The target was a KTSC domain-containing protein from Chitinophagaceae.

Target sequence (residues written without a prefix): MPSTVIEYISYDAATQVLKVHFLSGAVYAYNDVPENIYEAFKKYKSKGTFLNKYIKDKYDFERIN

Starting antibody Fv (heavy chain H: and light chain L:, each numbered sequentially): VH: EVQLQQSGTVLARPGTSVKMSCKASGYTFTKHSMHWVKQRPGQGLEWIGSINPLTGRANYKQKFKGKAKLTAVTSASTAYMEVNSLTNEDSAVYYCTRADGSSALVYWGQGTLVTVSA VL: DIQMTQTTSSLSASLGDRVTIGCRASQDIDDQANWYQQKPDGAVRLLIYYADKLQSGVPSRFSGSGSGTHFSLTISNLEQEDIGTYFCHQNIQIPYTFGSGTKLEIK

Predicted structure:
């Protein structure tokens, strides 16, 4: 099963919601993600690796589209 | 100036619950997560969980899910933690602490001592 | 969960000394390590964040270094007020975890 490739990420600091936009068109919103995690995510070379290691299964999430 | 004022010492019996408070001042309460940290006598610091006061959502270390409940009342700029089904293992000092943009725990309350004894 | 290890549980040093406290993470945490001081009365304050950045109001004799899995806190020109217990901490993922602490005594 091919991994889902991340197209880009966005972050709303006021609500602490991190959105992950996949090339497939799927968008996942991760709740209560601290800003330092978003900043680290932005600069990390492998977005997929960071998501799996530090975000997936750590924060509640929902698909929003 | 940022201040976190915690409620006073609690003497509790096993099997009961305790609800402690953390009143924040000197900043916009809803803009920063509030964290809770446990320290048993003579031991180190253990993260319990955090709450986003704007949304009311909380995250917990697994061992505290169902054991601790974090809430916040924005009109009172106060965060609360309730610990249920108290046992001797719950005897500790409990700190509230506010994270910053770095998510380091920058401001700390003075701690609430909870002693559980038969 | 990420384990933070401080192998030195206590150390004793003289006024004016330079001391270094080490901390190791069980996995790569990039620069997401922080250091806290707990005074004997229980008061806790942040000293260092992002591994090497000095928190506002903390004396410059405190410094941090490291990245990845190895981190250290250095206290130069040790003063009496530096008595306390020092904890490293990671905040790259929940649950946040702390080292077991290093108690510093002045002889």
């Amino acid at each position: 099963m091919p991994s889902t490739v991340i197209e880009y990420i966005s972050y709303d600091a006021a609500t602490q919601v991190l959105k992950v936009h996949f090339l497939s068109g799927a968008v996942y919103a991760y709740n209560d993600v601290p800003e330092n995690i978003y900043e680290a995510f932005k600069k990390y070379k492998s977005k997929g690796t960071f998501l799996n290691k530090y975000i997936k299964d750590k924060y509640d999430f929902e698909r929003i589209n | 100036e940022v201040q976190l004022q915690q409620s006073g010492t609690v003497l509790a019996r096993p099997g009961t619950s305790v609800k402690m408070s953390c009143k924040a001042s000197g900043y916009t309460f809803t803009k920063h997560s509030m964290h809770w940290v446990k320290q048993r006598p003579g031991q180190g610091l253990e993260w319990i969980g955090s709450i986003n006061p704007l949304t009311g959502r909380a995250n917990y270390k697994q061992k505290f899910k169902g054991k601790a409940k974090l809430t916040a009342v924005t009109s009172a700029s106060t965060a609360y933690m309730e610990v249920n089904s108290l046992t001797n293992e719950d005897s500790a000092v409990y700190y509230c602490t506010r994270a910053d943009g770095s998510s380091a725990l920058v401001y700390w309350g003075q701690g609430t001592l909870v002693t559980v004894s038969a | 969960d990420i384990q933070m290890t401080q192998t030195t549980s206590s150390l004793s040093a003289s006024l004016g000394d330079r001391v270094t406290i080490g901390c190791r993470a069980s996995q790569d945490i990039d620069d997401q390590a922080n250091w806290y001081q707990q005074k004997p009365d229980g008061a806790v304050r942040l000293l260092i964040y992002y591994a090497d950045k000095l928190q506002s109001g903390v004396p410059s004799r405190f410094s941090g270094s490291g990245s990845g899995t190895h981190f250290s806190l250095t206290i130069s020109n040790l003063e009496q007020e530096d008595i306390g217990t020092y904890f490293c901490h990671q905040n790259i993922q929940i649950p946040y975890t702390f080292g077991s602490g290093t108690k510093l005594e002045i002889k």

Nothing here was measured experimentally; all structures and effects on binding are computed predictions.

The first mutant, L:Asp30→Glu in CDR-L1, left predicted binding about the same. The starting design had no reliable placement on the target. Glutamate keeps the negative charge but reaches further, and it lay against Tyr44 in a target loop. The starting design remained the baseline.

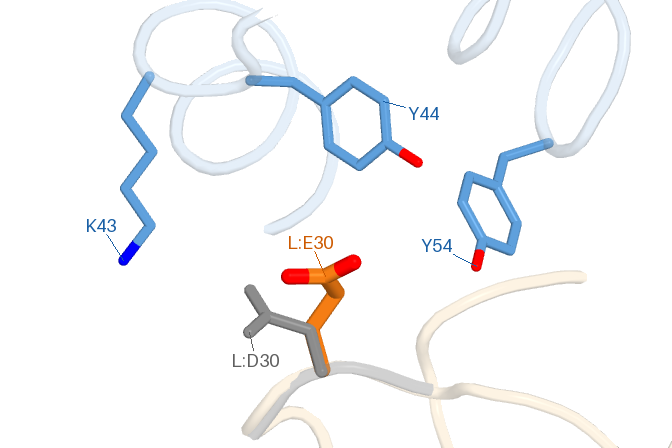
L:Asp30→Glu near Lys43, Tyr44 and Tyr54, with the old side chain in gray, the new one in orange and target residues in blue. These views use one predicted model apiece and draw its polar contacts as dashes; the text counts only contacts that most of the models share.

H:Gly101→Tyr and H:Ser103→Glu in CDR-H3, together with L:Asn91→Arg in CDR-L3, came out behind in the prediction. All three added bulk and two added charge, but neither baseline nor mutant docked convincingly, so no contact could explain the decline.

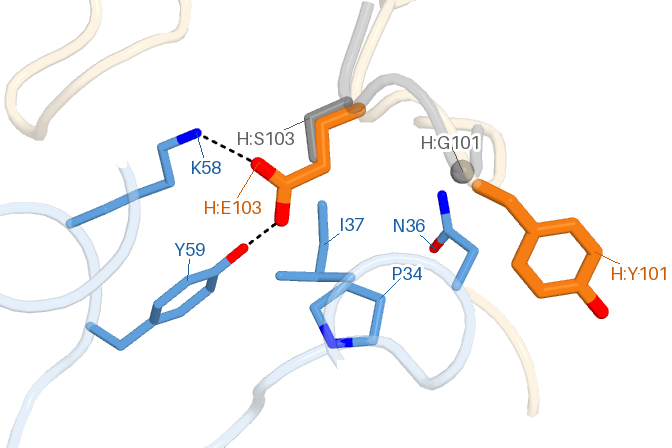
H:Gly101→Tyr and H:Ser103→Glu near Pro34, Asn36, Ile37, Lys58 and Tyr59, with the old binder overlaid on the new pose.

L:Asn91→Gly with L:Ile92→Val was predicted to weaken binding. These changes trimmed neighboring side chains in CDR-L3. The binding mode stayed uncertain, leaving the cause unknown.

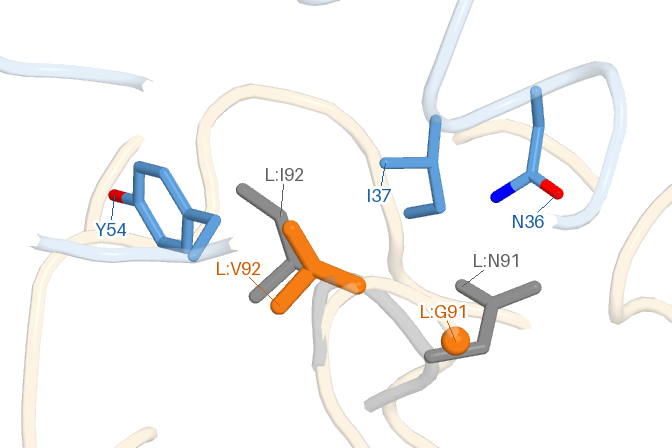
L:Asn91→Gly and L:Ile92→Val near Asn36, Ile37 and Tyr54.

A mutant combining H:Gly101→Ser with L:Asp30→Glu and L:Gln32→Met in CDR-L1 came out far ahead in the prediction. The antibody now had a defined position. L:Met32 rested against Asn36 and Ile37 on a target helix, L:Glu30 hydrogen-bonded to Tyr54, and H:Ser101 brushed Glu35 and Asn36. Flexible, nonpolar methionine plausibly suited the isoleucine better than glutamine had. The glutamate alone had done little, so at least one of the other changes was probably needed. All three entered the baseline.

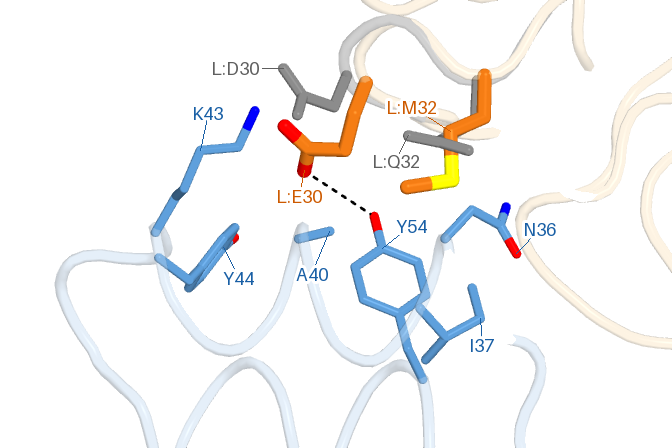
L:Gln32→Met and L:Asp30→Glu beside Asn36, Ile37, Ala40, Tyr44 and Tyr54.

In CDR-H2, H:Asn52→Tyr plus H:Thr55→Asn was predicted to impair binding severely. H:Asn52 had hydrogen-bonded to Gln16 and the backbone of Ala14, while H:Thr55 had leaned on Thr15. The mutant no longer docked reliably. A large ring may not have fitted where the small amide had, though the loss of threonine could also have mattered.

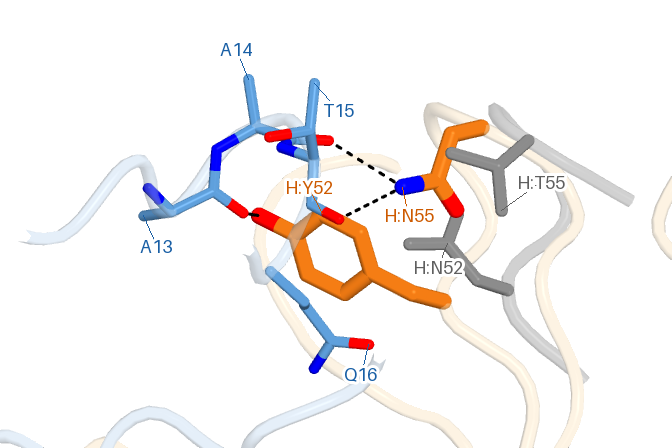
H:Asn52→Tyr and H:Thr55→Asn beside Ala14, Thr15 and Gln16.

H:Ser102→Arg, in CDR-H3, came out behind in the prediction. Serine and arginine alike only grazed Asn36. The long, charged side chain found no new partner, but the contacts did not show why it did harm.

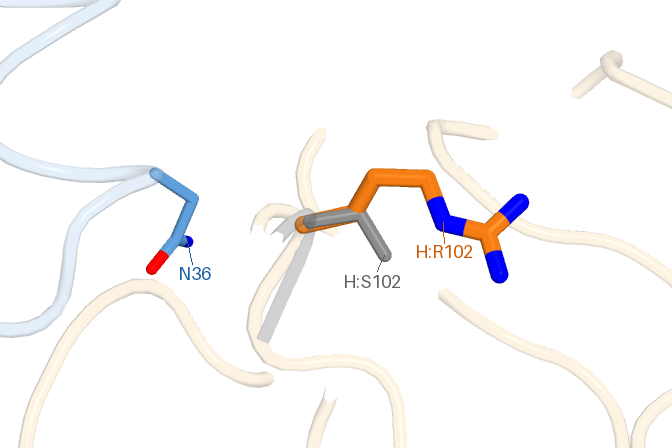
H:Ser102→Arg next to Asn36.

Predicted binding was essentially unchanged by H:Val106→Asp, also in CDR-H3. Neither residue made lasting contact with the target, which probably explained why a charge was tolerated. Elsewhere, H:Ser33 lost its hydrogen bond to Gln16 and H:Ser103 its packing against Asn36, without evident cost. The baseline kept valine.

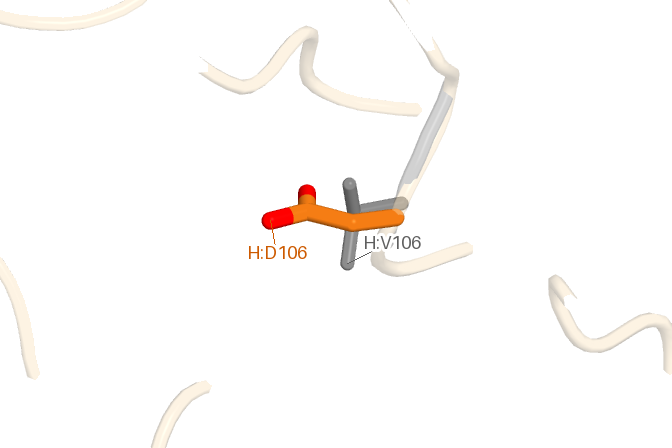
H:Val106→Asp, with no target residue close enough to be drawn.

The CDR-H1 change H:Ser33→His was predicted to weaken binding. Histidine preserved serine's hydrogen bond to Gln16 and added packing against Gln16 and Asp32, both on target strands. H:Asn52 also gained a hydrogen bond to Asp32, and H:Ser101 met Glu35. However, H:Leu54 left Ala14, H:Thr55 left Thr15, and H:Asn59 lost its bond to Asp32. The ring seemed to have bought its own contacts by displacing CDR-H2.

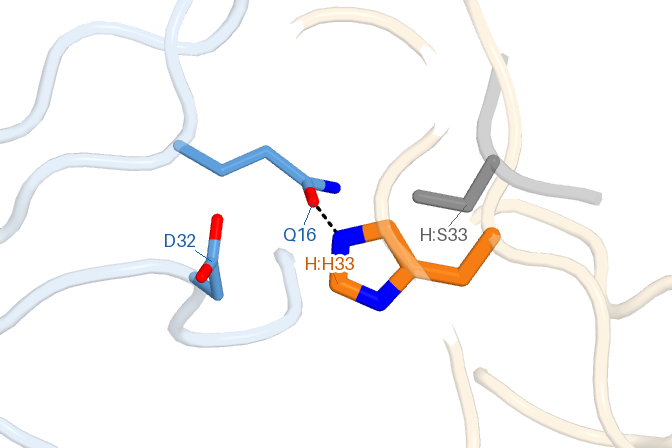
H:Ser33→His beside Gln16 and Asp32.

With L:Gln93→Leu in CDR-L3, binding was predicted to improve. Glutamine had packed against Lys58, whereas leucine reached both Lys58 and Tyr54. An aromatic ring and the hydrocarbon stem of a lysine make natural partners for a nonpolar side chain, which likely accounted for the gain. L:Glu30 also formed a salt bridge with Lys53, and H:Ser101 settled against Glu35. This mutant became the baseline.

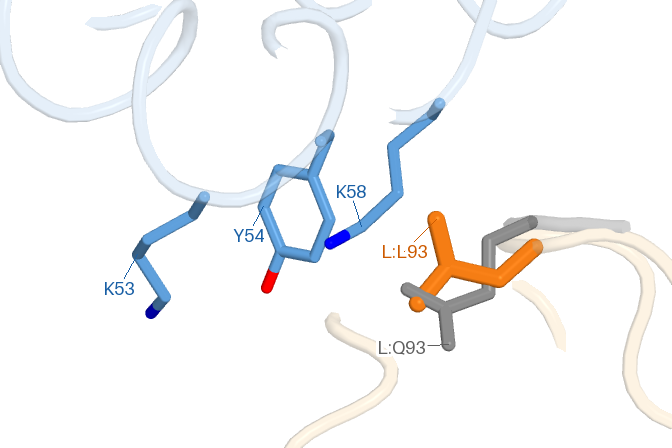
L:Gln93→Leu beside Lys53, Tyr54 and Lys58.

H:Asn52→His and H:Asn59→Lys in CDR-H2, joined by L:Leu93→Asp, came out far behind in the prediction. Histidine kept the bond to the Ala14 backbone and packed against Thr15 and Gln16, but no longer hydrogen-bonded to Gln16. Lysine took over from asparagine at Asp32, bonding to its backbone without forming a salt bridge. Aspartate paired with Lys58 but gave up Tyr54, and the L:Glu30 bridge to Lys53 disappeared. The new charge pair apparently could not offset the combined losses.

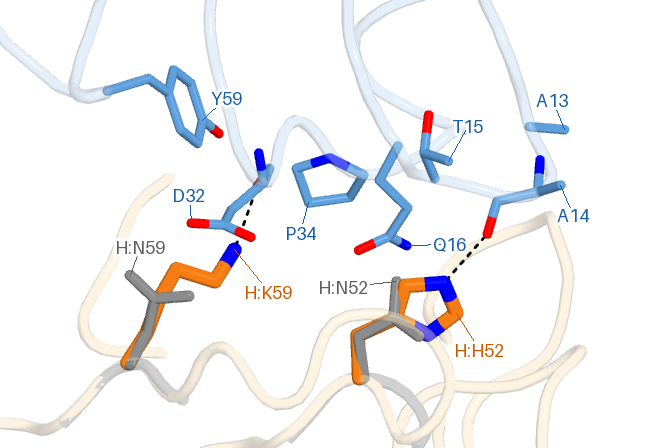
H:Asn52→His and H:Asn59→Lys near Ala14, Thr15, Gln16 and Asp32.

The prediction also placed H:Arg57→Pro, H:Ser102→Ile and L:Ile94→Val, made together, far behind the baseline. In CDR-H2, arginine had formed a salt bridge with Asp32; proline, uncharged and rigid, merely skimmed Asp32 and Asp60. H:Asn52 switched from Ala14 and Gln16 to Asp32, and H:Leu54 came away from Ala14. Meanwhile H:Ile102 packed against Asn36, H:Ser101 gained a backbone bond to Glu35, and L:Val94 in CDR-L3 made slight contact with Lys58. Disruption of CDR-H2 was the likeliest cause, although no change was tested alone.

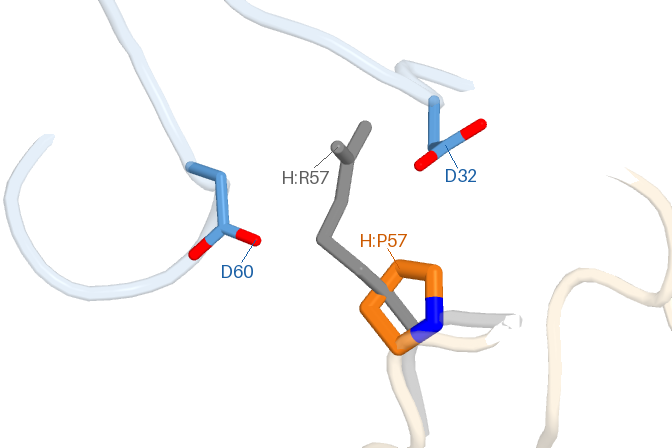
H:Arg57→Pro near Asp32 and Asp60, with the old binder overlaid on the new pose.

H:Ser33→Asn paired with H:Leu54→Phe was predicted to strengthen binding. In this baseline serine had only just reached Gln16, and asparagine made a hydrogen bond to it, perhaps offering extra length without the bulk of histidine. In CDR-H2, phenylalanine extended leucine's contact with Ala14 to Thr15, covering more of that target loop. L:Glu30 gained packing against Tyr44, while H:Ser101 lost its packing against Glu35. Both changes were carried forward, their separate contributions unknown.

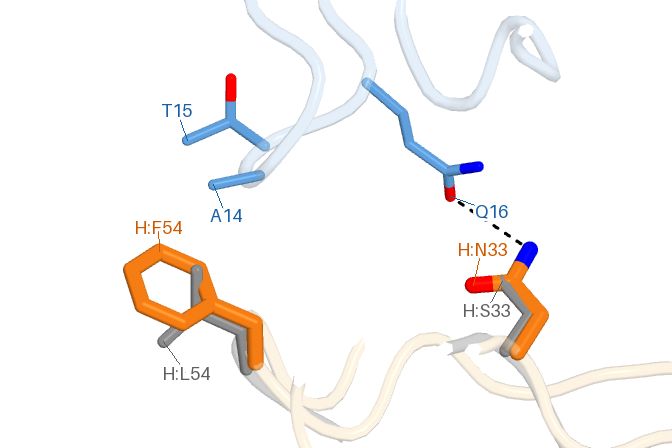
H:Ser33→Asn and H:Leu54→Phe beside Ala14, Thr15 and Gln16.

Binding was predicted to weaken sharply with H:Phe54→Tyr, H:Arg57→Phe and H:Ser103→Thr. In the baseline, H:Phe54 had covered Ala14 and Thr15, H:Arg57 had packed against Asn31 and formed salt bridges with Asp32 and Asp60, and H:Ser103 had hydrogen-bonded to Asn36. The mutant had no dependable pose. Removing the positive charge from that acidic patch was the most drastic change and a reasonable suspect, as it had been with proline.

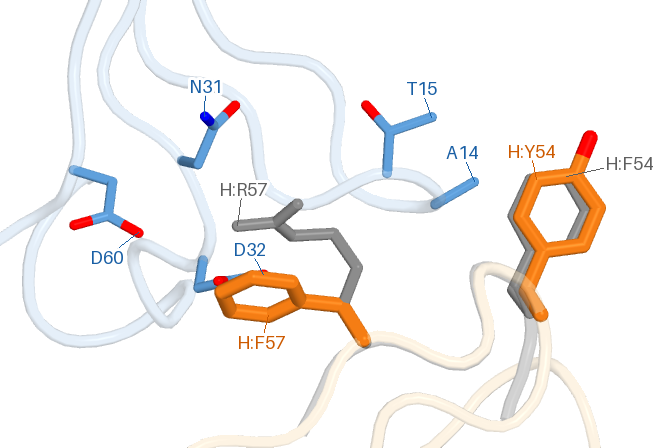
H:Arg57→Phe and H:Phe54→Tyr near Ala14, Thr15, Asn31, Asp32 and Asp60, with the mutant overlaid on the baseline's pose.

H:Asn52→Asp, H:Ser103→Ala and L:Ile94→Val together were predicted to impair binding greatly. Again the docking became uncertain. Aspartate resembles asparagine in shape but lacks the amide hydrogens that could donate to Ala14 and Gln16. Alanine removed the hydroxyl that had probably bonded to Asn36, whereas L:Ile94 had hardly reached Lys58. The heavy-chain changes therefore seemed the more likely causes.

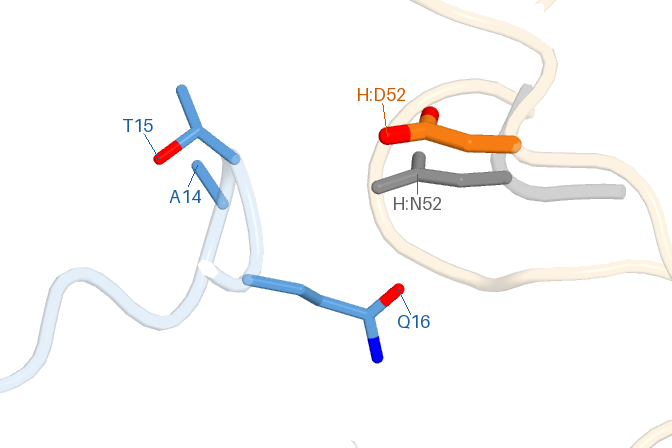
H:Asn52→Asp near Ala14, Thr15 and Gln16, with the mutant overlaid on the baseline's pose.

The single change L:Met32→Tyr came out far behind in the prediction. Methionine had fitted against Asn36 and Ile37; tyrosine lay against Ala40 instead. Nearby, L:Asp28 and L:Glu30 lost their salt bridges to Lys53, and L:Glu30 its hydrogen bond to Tyr44. New packing of L:Ile94 against Tyr59 did not compensate. The stiff ring probably could not occupy methionine's place and pushed CDR-L1 out of register.

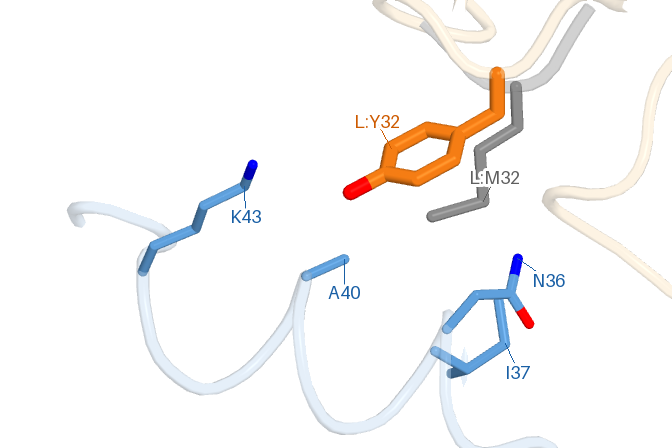
L:Met32→Tyr beside Asn36, Ile37, Ala40 and Lys43.

A mutant carrying H:Phe54→Tyr, L:Glu30→Leu and L:Asn91→Asp was predicted to bind much more weakly. H:Tyr54 still covered Ala14 and Thr15, and L:Asp91 kept the backbone hydrogen bond to Asn36. Leucine retained glutamate's packing against Tyr44 and Tyr54 but could neither hydrogen-bond to them nor pair with Lys53. Bonds from H:Asn52 to Gln16, H:Arg57 to Asp60 and H:Ser101 to Asn36 also vanished. Losing the carboxylate at L:30 was the clearest chemical cost, though the other changes could have contributed.

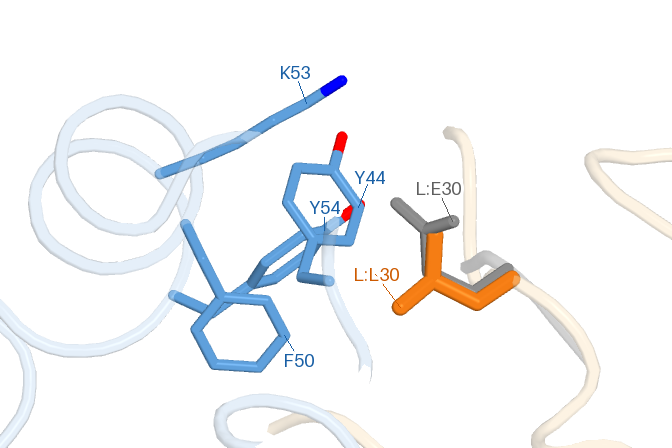
L:Glu30→Leu beside Tyr44, Phe50, Lys53 and Tyr54.

H:Thr55→Gly was predicted to impair binding. Threonine had packed against Thr15, and glycine, having no side chain, lost that contact. H:Asn52 also released Gln16, H:Arg57 released Asp60, and L:Glu30 lost its bond to Tyr44. The threonine may thus have helped hold CDR-H2 in place as well as touching the target.

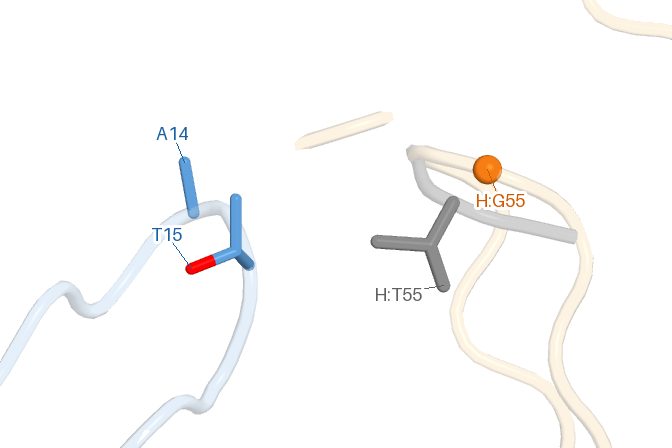
H:Thr55→Gly near Ala14 and Thr15.

The best design carried H:Ser33→Asn, H:Leu54→Phe, H:Gly101→Ser, L:Asp30→Glu, L:Gln32→Met and L:Gln93→Leu. It came out far ahead of the start in the prediction, with a confidently modelled interface.

Its sequence was: VH: EVQLQQSGTVLARPGTSVKMSCKASGYTFTKHNMHWVKQRPGQGLEWIGSINPFTGRANYKQKFKGKAKLTAVTSASTAYMEVNSLTNEDSAVYYCTRADSSSALVYWGQGTLVTVSA VL: DIQMTQTTSSLSASLGDRVTIGCRASQDIEDMANWYQQKPDGAVRLLIYYADKLQSGVPSRFSGSGSGTHFSLTISNLEQEDIGTYFCHQNILIPYTFGSGTKLEIK

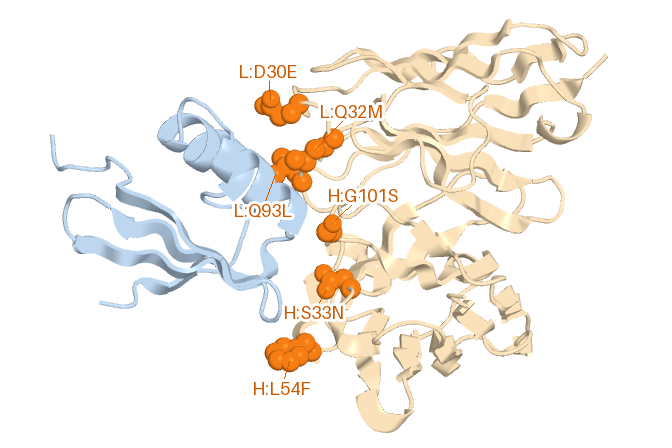
The whole final complex, with the target in pale blue, the binder in pale orange and the side chains that differ from the start as orange spheres.

Along Ala14, Thr15 and Gln16, the predictions favored compact amides at H:33 and H:52 for hydrogen bonding, with phenylalanine at H:54 and threonine at H:55 for packing. At Asp32 and Asp60 they favored arginine at H:57, supported by asparagine at H:59. The helix bearing Asn36 and Ile37 was best met by flexible, nonpolar methionine at L:32, with L:Tyr50 packing alongside and hydrogen bonds from H:Ser103 and the backbones of H:Ser101 and L:Asn91. Around Tyr44, Lys53, Tyr54 and Lys58, the preferred arrangement combined acids at L:28 and L:30 with branched nonpolar residues at L:92 and L:93.

Single changes argued against histidine at H:33, glycine at H:55, arginine at H:102 and tyrosine at L:32. Combined changes suggested, less firmly, avoiding replacement of H:Asn52 or loss of the charges at H:57 and L:30. Overall, the predictions favored side chains that suited their own patch of the target while leaving neighboring contacts in place.